Q: The target is a TfoX/Sxy family protein from Chloroflexota.

Target sequence: MRGDLVKLRNIGAKSAAKLADIGVTSSSQLAEMGAVEAYRRLRSQRDVNIAMLWALQGALLDLPWYDLPPDIKQALLDELAEQPSAPDAQF

Starting minibinder sequence: SENLTIEELEEKFKRERRIARREIRKFRRLPNKSPEKRKAARRLRRSLKILMAIEDRHVRKAKSPRQIARLDFLIDKVMRRIARLIDKFQ

Modelled complex:
Amino acid sequence: MRGDLVKLRNIGAKSAAKLADIGVTSSSQLAEMGAVEAYRRLRSQRDVNIAMLWALQGALLDLPWYDLPPDIKQALLDELAEQPSAPDAQF
Amino acid sequence: SENLTIEELEEKFKRERRIARREIRKFRRLPNKSPEKRKAARRLRRSLKILMAIEDRHVRKAKSPRQIARLDFLIDKVMRRIARLIDKFQ
């Protein structure tokens, strides 16, 4: 079931299980949803932080999460800020 | 986890960066096949987790992603160095 996802860079069994919880079980489903939307749905979980966003985009681009280019990171953060999905209590 | 201001998060980052730089030096000087190197690698992983948490808190506190871009860049630099060392060690 999650075998396709674990073949992606940065995605291990734990991350694949979390993605399945939000309805993503294949690389094509992850690509269709996009890293930002997948991250939004995942971040309510206690052990999910911004590094998960890097990992998801890196998986789609076949790059290690720590080598994601700064321009791509900035674009992801800009997209994240444009689609509010939670209250602004942190501000 | 505390309600740290952005300035307080920057101060925390500076302390953790000094610790991380020291731990990188210790790690690099140890023999590759030693219990001491494995211990040092665990300390680097701990530093990485702390830096990830600082990065996450900064992203959550910014009113826009660009508001703290310089600090995020500096954090990324340290994290990338640690992550590469850990990746090669495994």

A: Every structure here, and every verdict on whether a substitution strengthens, weakens or maintains binding, is computed rather than measured.

Q: What does p.Asp56Asn do in the binder's second helix?

A: It is predicted to be strongly deleterious. Asp56 lies against target Asn49 and hydrogen-bonds to the backbone of target Ile50, whereas the mutant cannot be placed reliably on the target. Asparagine is similar in size but uncharged, which suggests that the carboxylate, a good partner for a backbone NH, matters here.

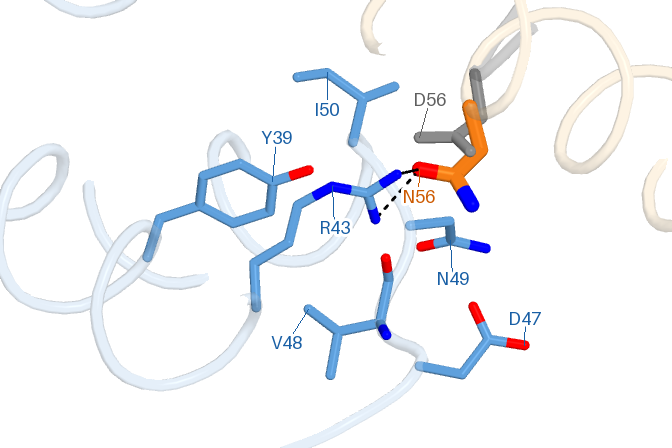
The p.Asp56Asn site near target Arg43, Asn49 and Ile50, with the old side chain gray, the new one orange and target residues blue. Only one of the repeated predictions is pictured each time, with dashes for its possible hydrogen bonds; a bond that most other predictions lack is treated as absent in the text.

Q: How about p.Asp87Gln, in the third helix?

A: This substitution is predicted to be deleterious. Asp87 both touches and hydrogen-bonds to target Tyr66. The contacts of Gln87 are uncertain, but a longer, neutral side chain may meet the tyrosine less well.

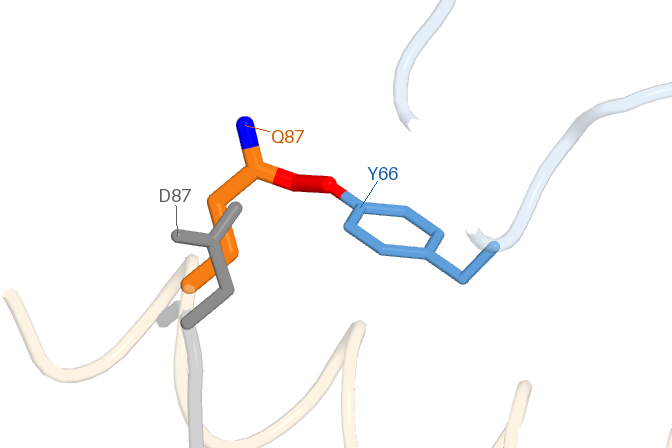
A view of p.Asp87Gln with target Tyr66.

Q: And p.Pro65Ile, in the same helix?

A: A strongly deleterious effect is predicted. Pro65 rests on target Leu77, and no dependable complex emerges with isoleucine. Both residues are nonpolar, so proline's compact ring or its restraint on the backbone may be what counts.

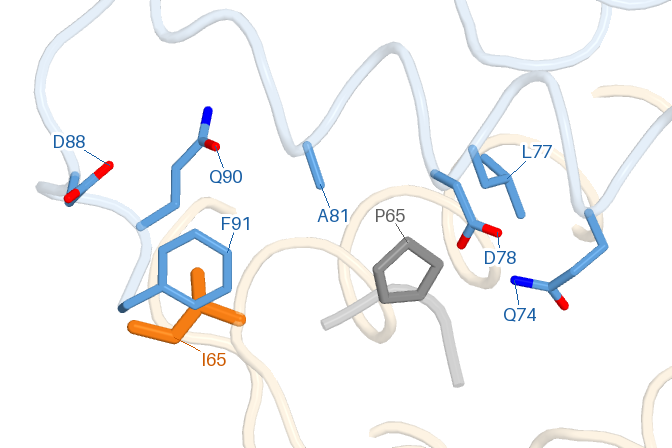
The p.Pro65Ile mutant overlaid on the starting pose, near target Leu77, Asp78 and Ala81.

Q: What happens with p.Asp56Ser?

A: It is predicted to be strongly deleterious, and the binder's placement becomes unclear. Serine can form hydrogen bonds, but it probably lacks the reach and charge that aspartate brings to the backbone of target Ile50.

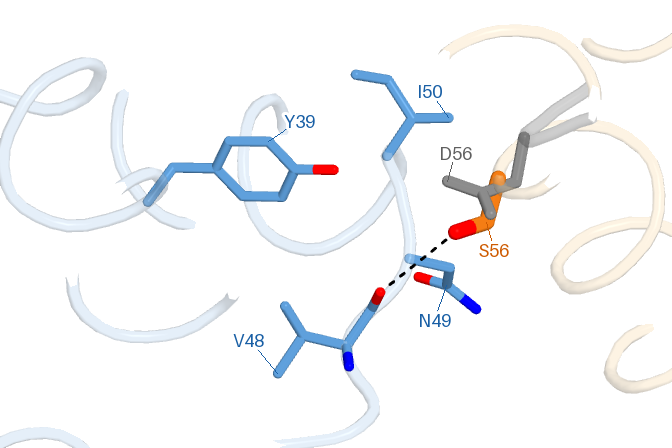
The p.Asp56Ser site with target Tyr39, Val48, Asn49 and Ile50.

Q: How does p.Asp87Tyr fare?

A: The prediction is strongly deleterious. An aromatic ring could in principle stack on target Tyr66, but no trustworthy arrangement supports that. Its bulk may simply be a poor replacement for aspartate's short hydrogen-bonding group.

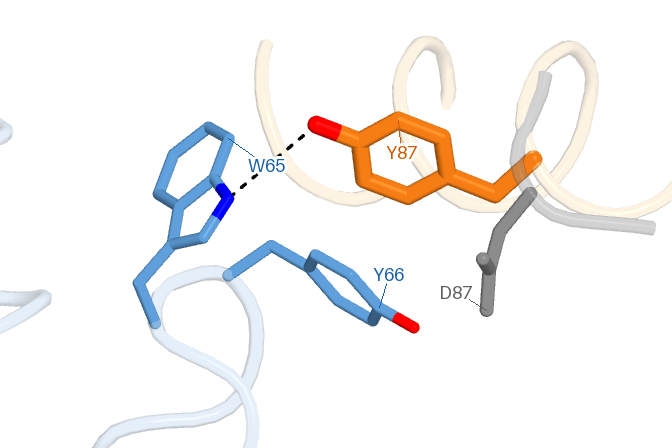
A view of p.Asp87Tyr beside target Trp65 and Tyr66.

Q: What about p.Ile50Val together with p.Asp87Glu?

A: The pair is predicted to be deleterious. The binder's own Ile50, in the second helix, has no consistent target contact, and the mutant's interface is unresolved. Glutamate keeps the charge of Asp87 but may overshoot target Tyr66, although the effects of the two substitutions cannot be separated.

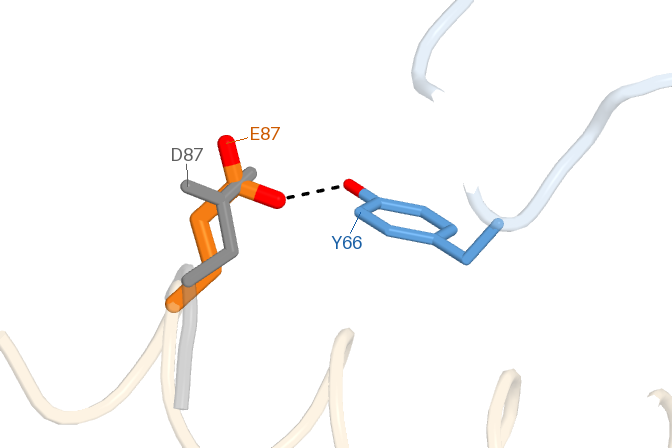
The p.Asp87Glu substitution with target Tyr66.

Q: What follows from p.Leu48Tyr, in the second helix?

A: This mutant is predicted to be strongly deleterious. Leu48 makes a nonpolar contact with target Trp65. Where the tyrosine would settle is unknown, but its larger, rigid ring and polar hydroxyl may fit poorly against the tryptophan.

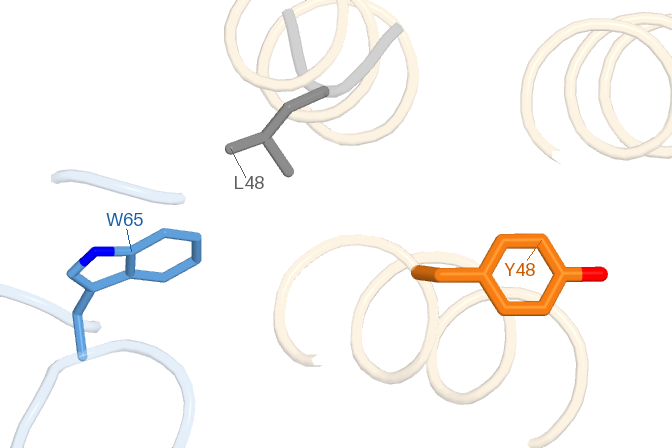
The p.Leu48Tyr mutant superimposed on the starting pose, with target Trp65.

Q: And p.Ala83Gly, in the third helix?

A: It is predicted to be beneficial, and this mutant becomes the working design. Ala83 sits against target Trp65 and Tyr66, while Gly83 only grazes Tyr66. Elsewhere, binder Glu55 gains a salt bridge to target Lys73, binder Asp56 packs against target Ile50, and binder Met79 meets target Trp65, though binder Arg80 loses its hydrogen bond to the backbone of target Tyr66. Glycine usually costs helix stability, so removing the methyl may compensate by letting the surfaces settle together differently.

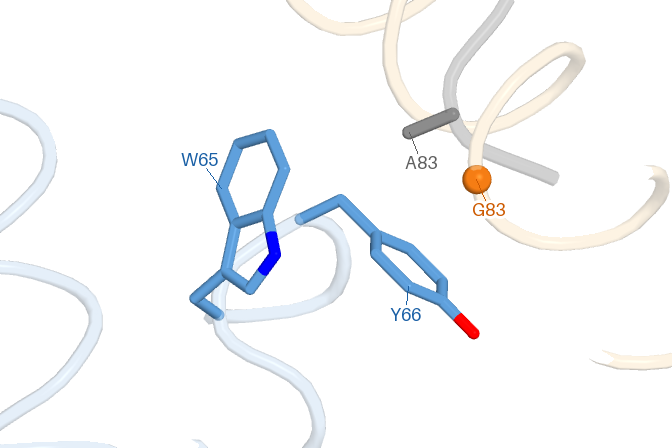
The p.Ala83Gly site with target Trp65 and Tyr66.

Q: What does p.Gly83Leu do to that design?

A: It is predicted to be strongly deleterious. Glycine's light touch on target Tyr66 gives way to a complex too uncertain to interpret. With glycine ahead of alanine and far ahead of leucine, there seems to be little room beside the target's two aromatic rings.

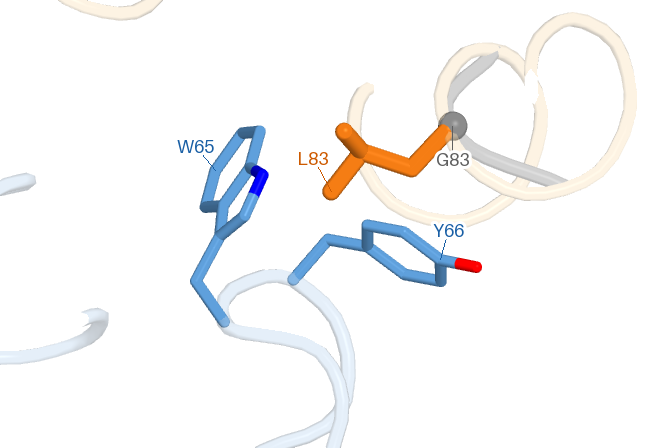
The p.Gly83Leu mutant overlaid on the working design's pose, with target Trp65 and Tyr66.

Q: How do p.Arg66Lys and p.Asp72Ala perform together?

A: They are predicted to be strongly deleterious, leaving no well-defined docking. Both lie in the binder's third helix, where Arg66 only brushes target Gln74 in the working design and Asp72 has no stable target partner. These contacts do not explain the loss, and neither substitution can be singled out.

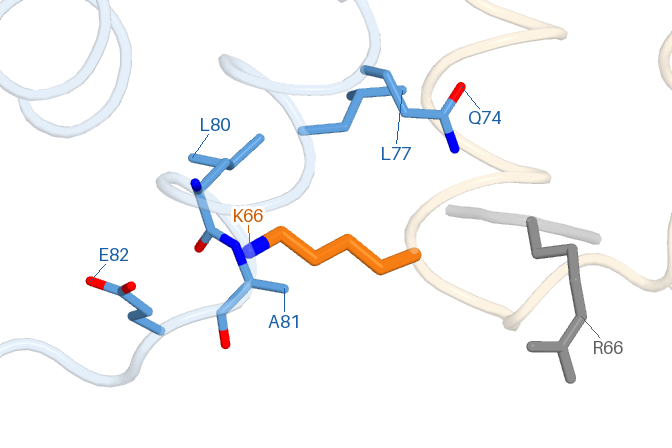
The p.Arg66Lys substitution placed on the working design's pose, near target Gln74, Leu77 and Ala81.

Q: What about p.Pro65Val?

A: Valine is predicted to be strongly deleterious here. Pro65 now contacts target Leu77 and Asp78, while the mutant's contacts cannot be assigned. Valine and isoleucine both branch close to the backbone, and apparently neither reproduces proline's shape or rigidity.

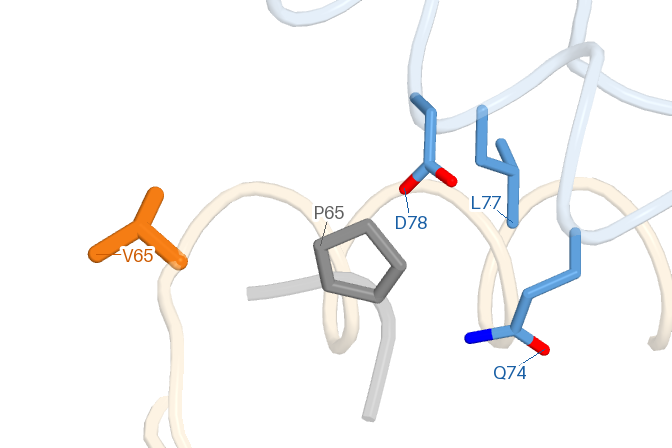
The p.Pro65Val mutant superimposed on the working design's pose, with target Gln74, Leu77 and Asp78.

Q: What comes of combining p.Met52Ile and p.Ala53Phe in the second helix?

A: The combination is predicted to be beneficial, and both enter the working design. Ile52 keeps methionine's contacts with target Ala51 and Trp65. Ala53 lightly touches target Asn49, whereas Phe53 has no persistent target contact, and binder Pro65 now also reaches target Ala81. The less flexible isoleucine might steady the nonpolar patch, but the credit belongs to the pair.

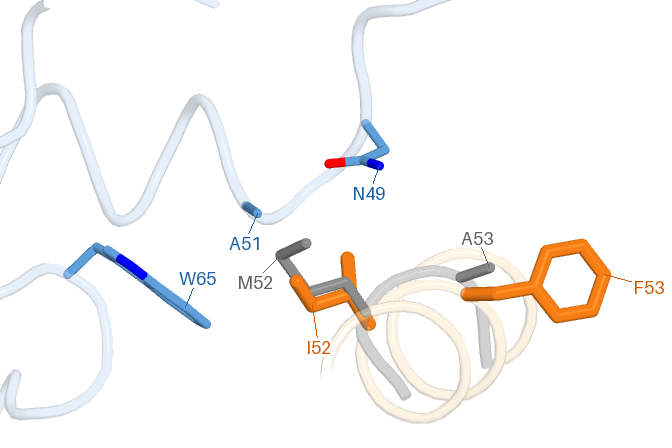
A view of p.Met52Ile and p.Ala53Phe with target Asn49, Ala51 and Trp65.

Q: And p.Asp56Val?

A: The predicted effect is strongly deleterious, with no credible binding geometry. Asp56 nestles against target Asn49 and Ile50 and hydrogen-bonds to the latter's backbone, which valine's side chain cannot do. Taken with asparagine and serine, this points to a need for the carboxylate.

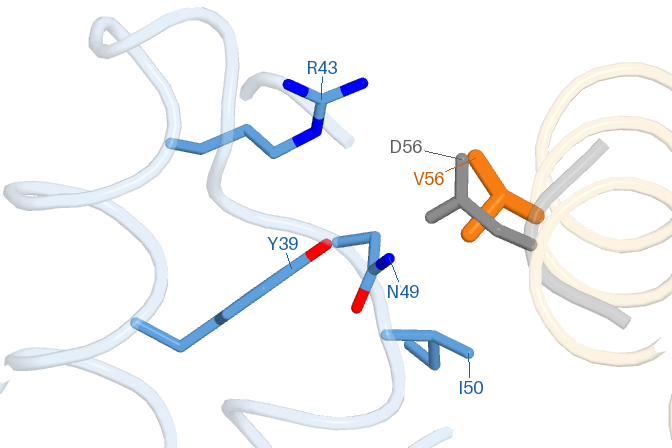
The p.Asp56Val site with target Tyr39, Arg43, Asn49 and Ile50.

Q: How does p.Ile52Val compare with the working design?

A: It is predicted to be neutral, so Ile52 stays. Valine still contacts target Ala51 and Trp65, suggesting that a smaller branched residue is enough. Binder Pro65 loses its contacts with target Leu77, Asp78 and Ala81, and why that carries no clear cost is unexplained.

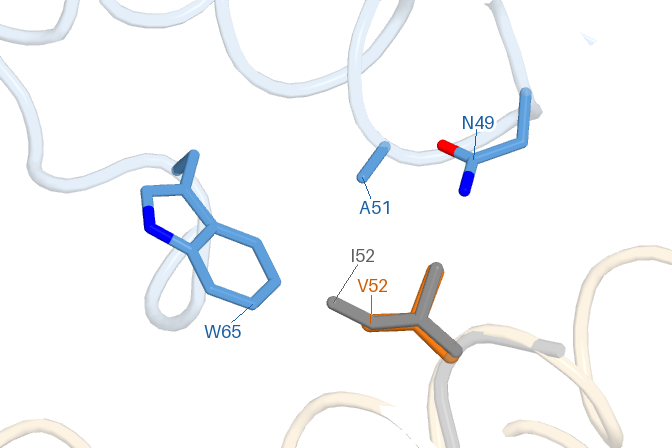
A view of p.Ile52Val with target Asn49, Ala51 and Trp65.

Q: What is the effect of p.His58Val, also in the second helix?

A: This substitution is predicted to be beneficial and joins the working design. Neither histidine nor valine touches the target consistently, but binder Arg60 gains a hydrogen bond to the backbone of target Val48. The benefit is presumably indirect, perhaps through a shift in how the helix sits.

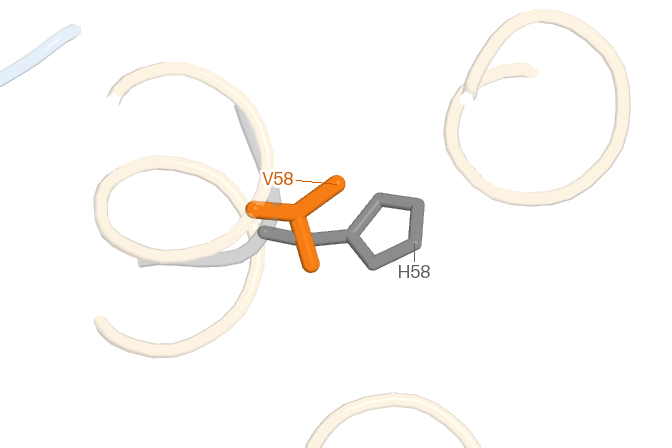
The p.His58Val site, with no target residue near enough to draw.

Q: What about p.Met79Leu, in the third helix?

A: The prediction is neutral, and Met79 is retained. In the working design, methionine only skims target Tyr66 and Lys73, and leucine skims just Tyr66. Such a marginal contact plausibly accepts either nonpolar side chain.

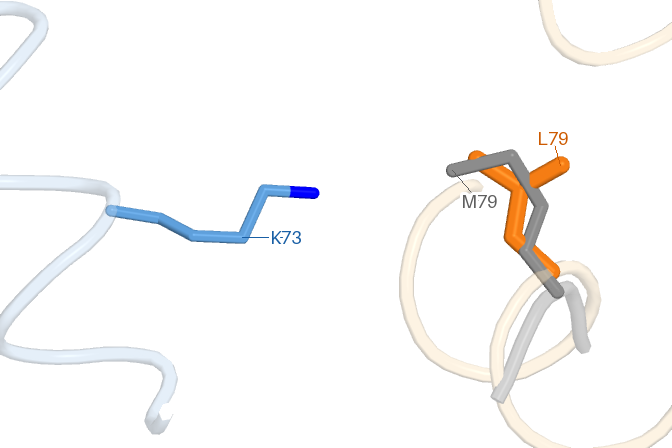
The p.Met79Leu site with target Lys73.

Q: How does p.Arg60Gln with p.Pro65Ser turn out?

A: Together they are predicted to be deleterious, and neither is kept. In the second helix, Gln60 loses arginine's hydrogen bond to the backbone of target Val48 and only brushes target Arg43. In the third, Ser65 trades proline's packing against target Leu77, Asp78 and Ala81 for faint contacts with Gln74 and Asp78. Binder Phe73 also leaves target Pro70. A new salt bridge from binder Asp56 to target Arg43 apparently does not offset these losses, though each substitution's share is unknown.

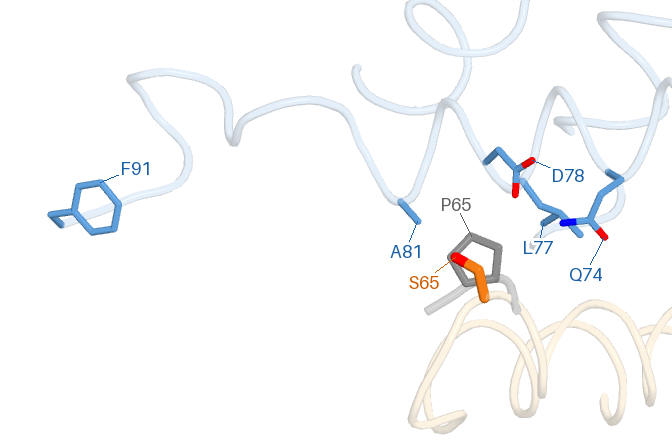
The p.Pro65Ser substitution near target Gln74, Leu77, Asp78 and Ala81.

Q: Which design is best overall?

A: It is the working design carrying p.Met52Ile, p.Ala53Phe, p.His58Val and p.Ala83Gly. Its predicted binding is far better than that of the starting design, and its interface is modelled with confidence.

Final sequence: SENLTIEELEEKFKRERRIARREIRKFRRLPNKSPEKRKAARRLRRSLKILIFIEDRVVRKAKSPRQIARLDFLIDKVMRRIGRLIDKFQ

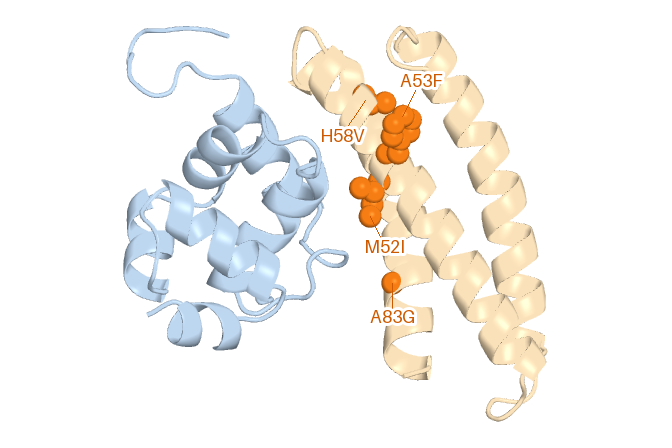
The whole final complex, with the target pale blue, the binder pale orange and side chains that differ from the start as orange spheres.

Q: What does this target want from a binder?

A: In the binder's second helix, the predictions favor aliphatic side chains against target Trp65: leucine at 48, and isoleucine or valine at 52. They favor aspartate at 56 for the backbone of target Ile50. Around these, binder Glu55 bonds to target Trp54 and Lys73, binder Val59 covers target Ile50 and Leu77, and binder Arg60 reaches the backbone of target Val48, though none of those three binder residues is tested alone.

In the third helix, they favor proline at 65 against target Leu77, Asp78 and Ala81, with glycine at 83 and aspartate at 87 near target Tyr66. The modelled interface also pairs binder Asp76 with target Lys73, binder Arg80 and Arg84 with target Asp67, and binder Phe73 with target Pro70. Away from direct contact, binder Val58 is favored, while Phe53 is supported only as part of a pair.

The predictions argue against replacing binder Asp56, Pro65 or Asp87, even with similar residues, and against tyrosine at 48, bulk at 83, or combining lysine at 66 with alanine at 72.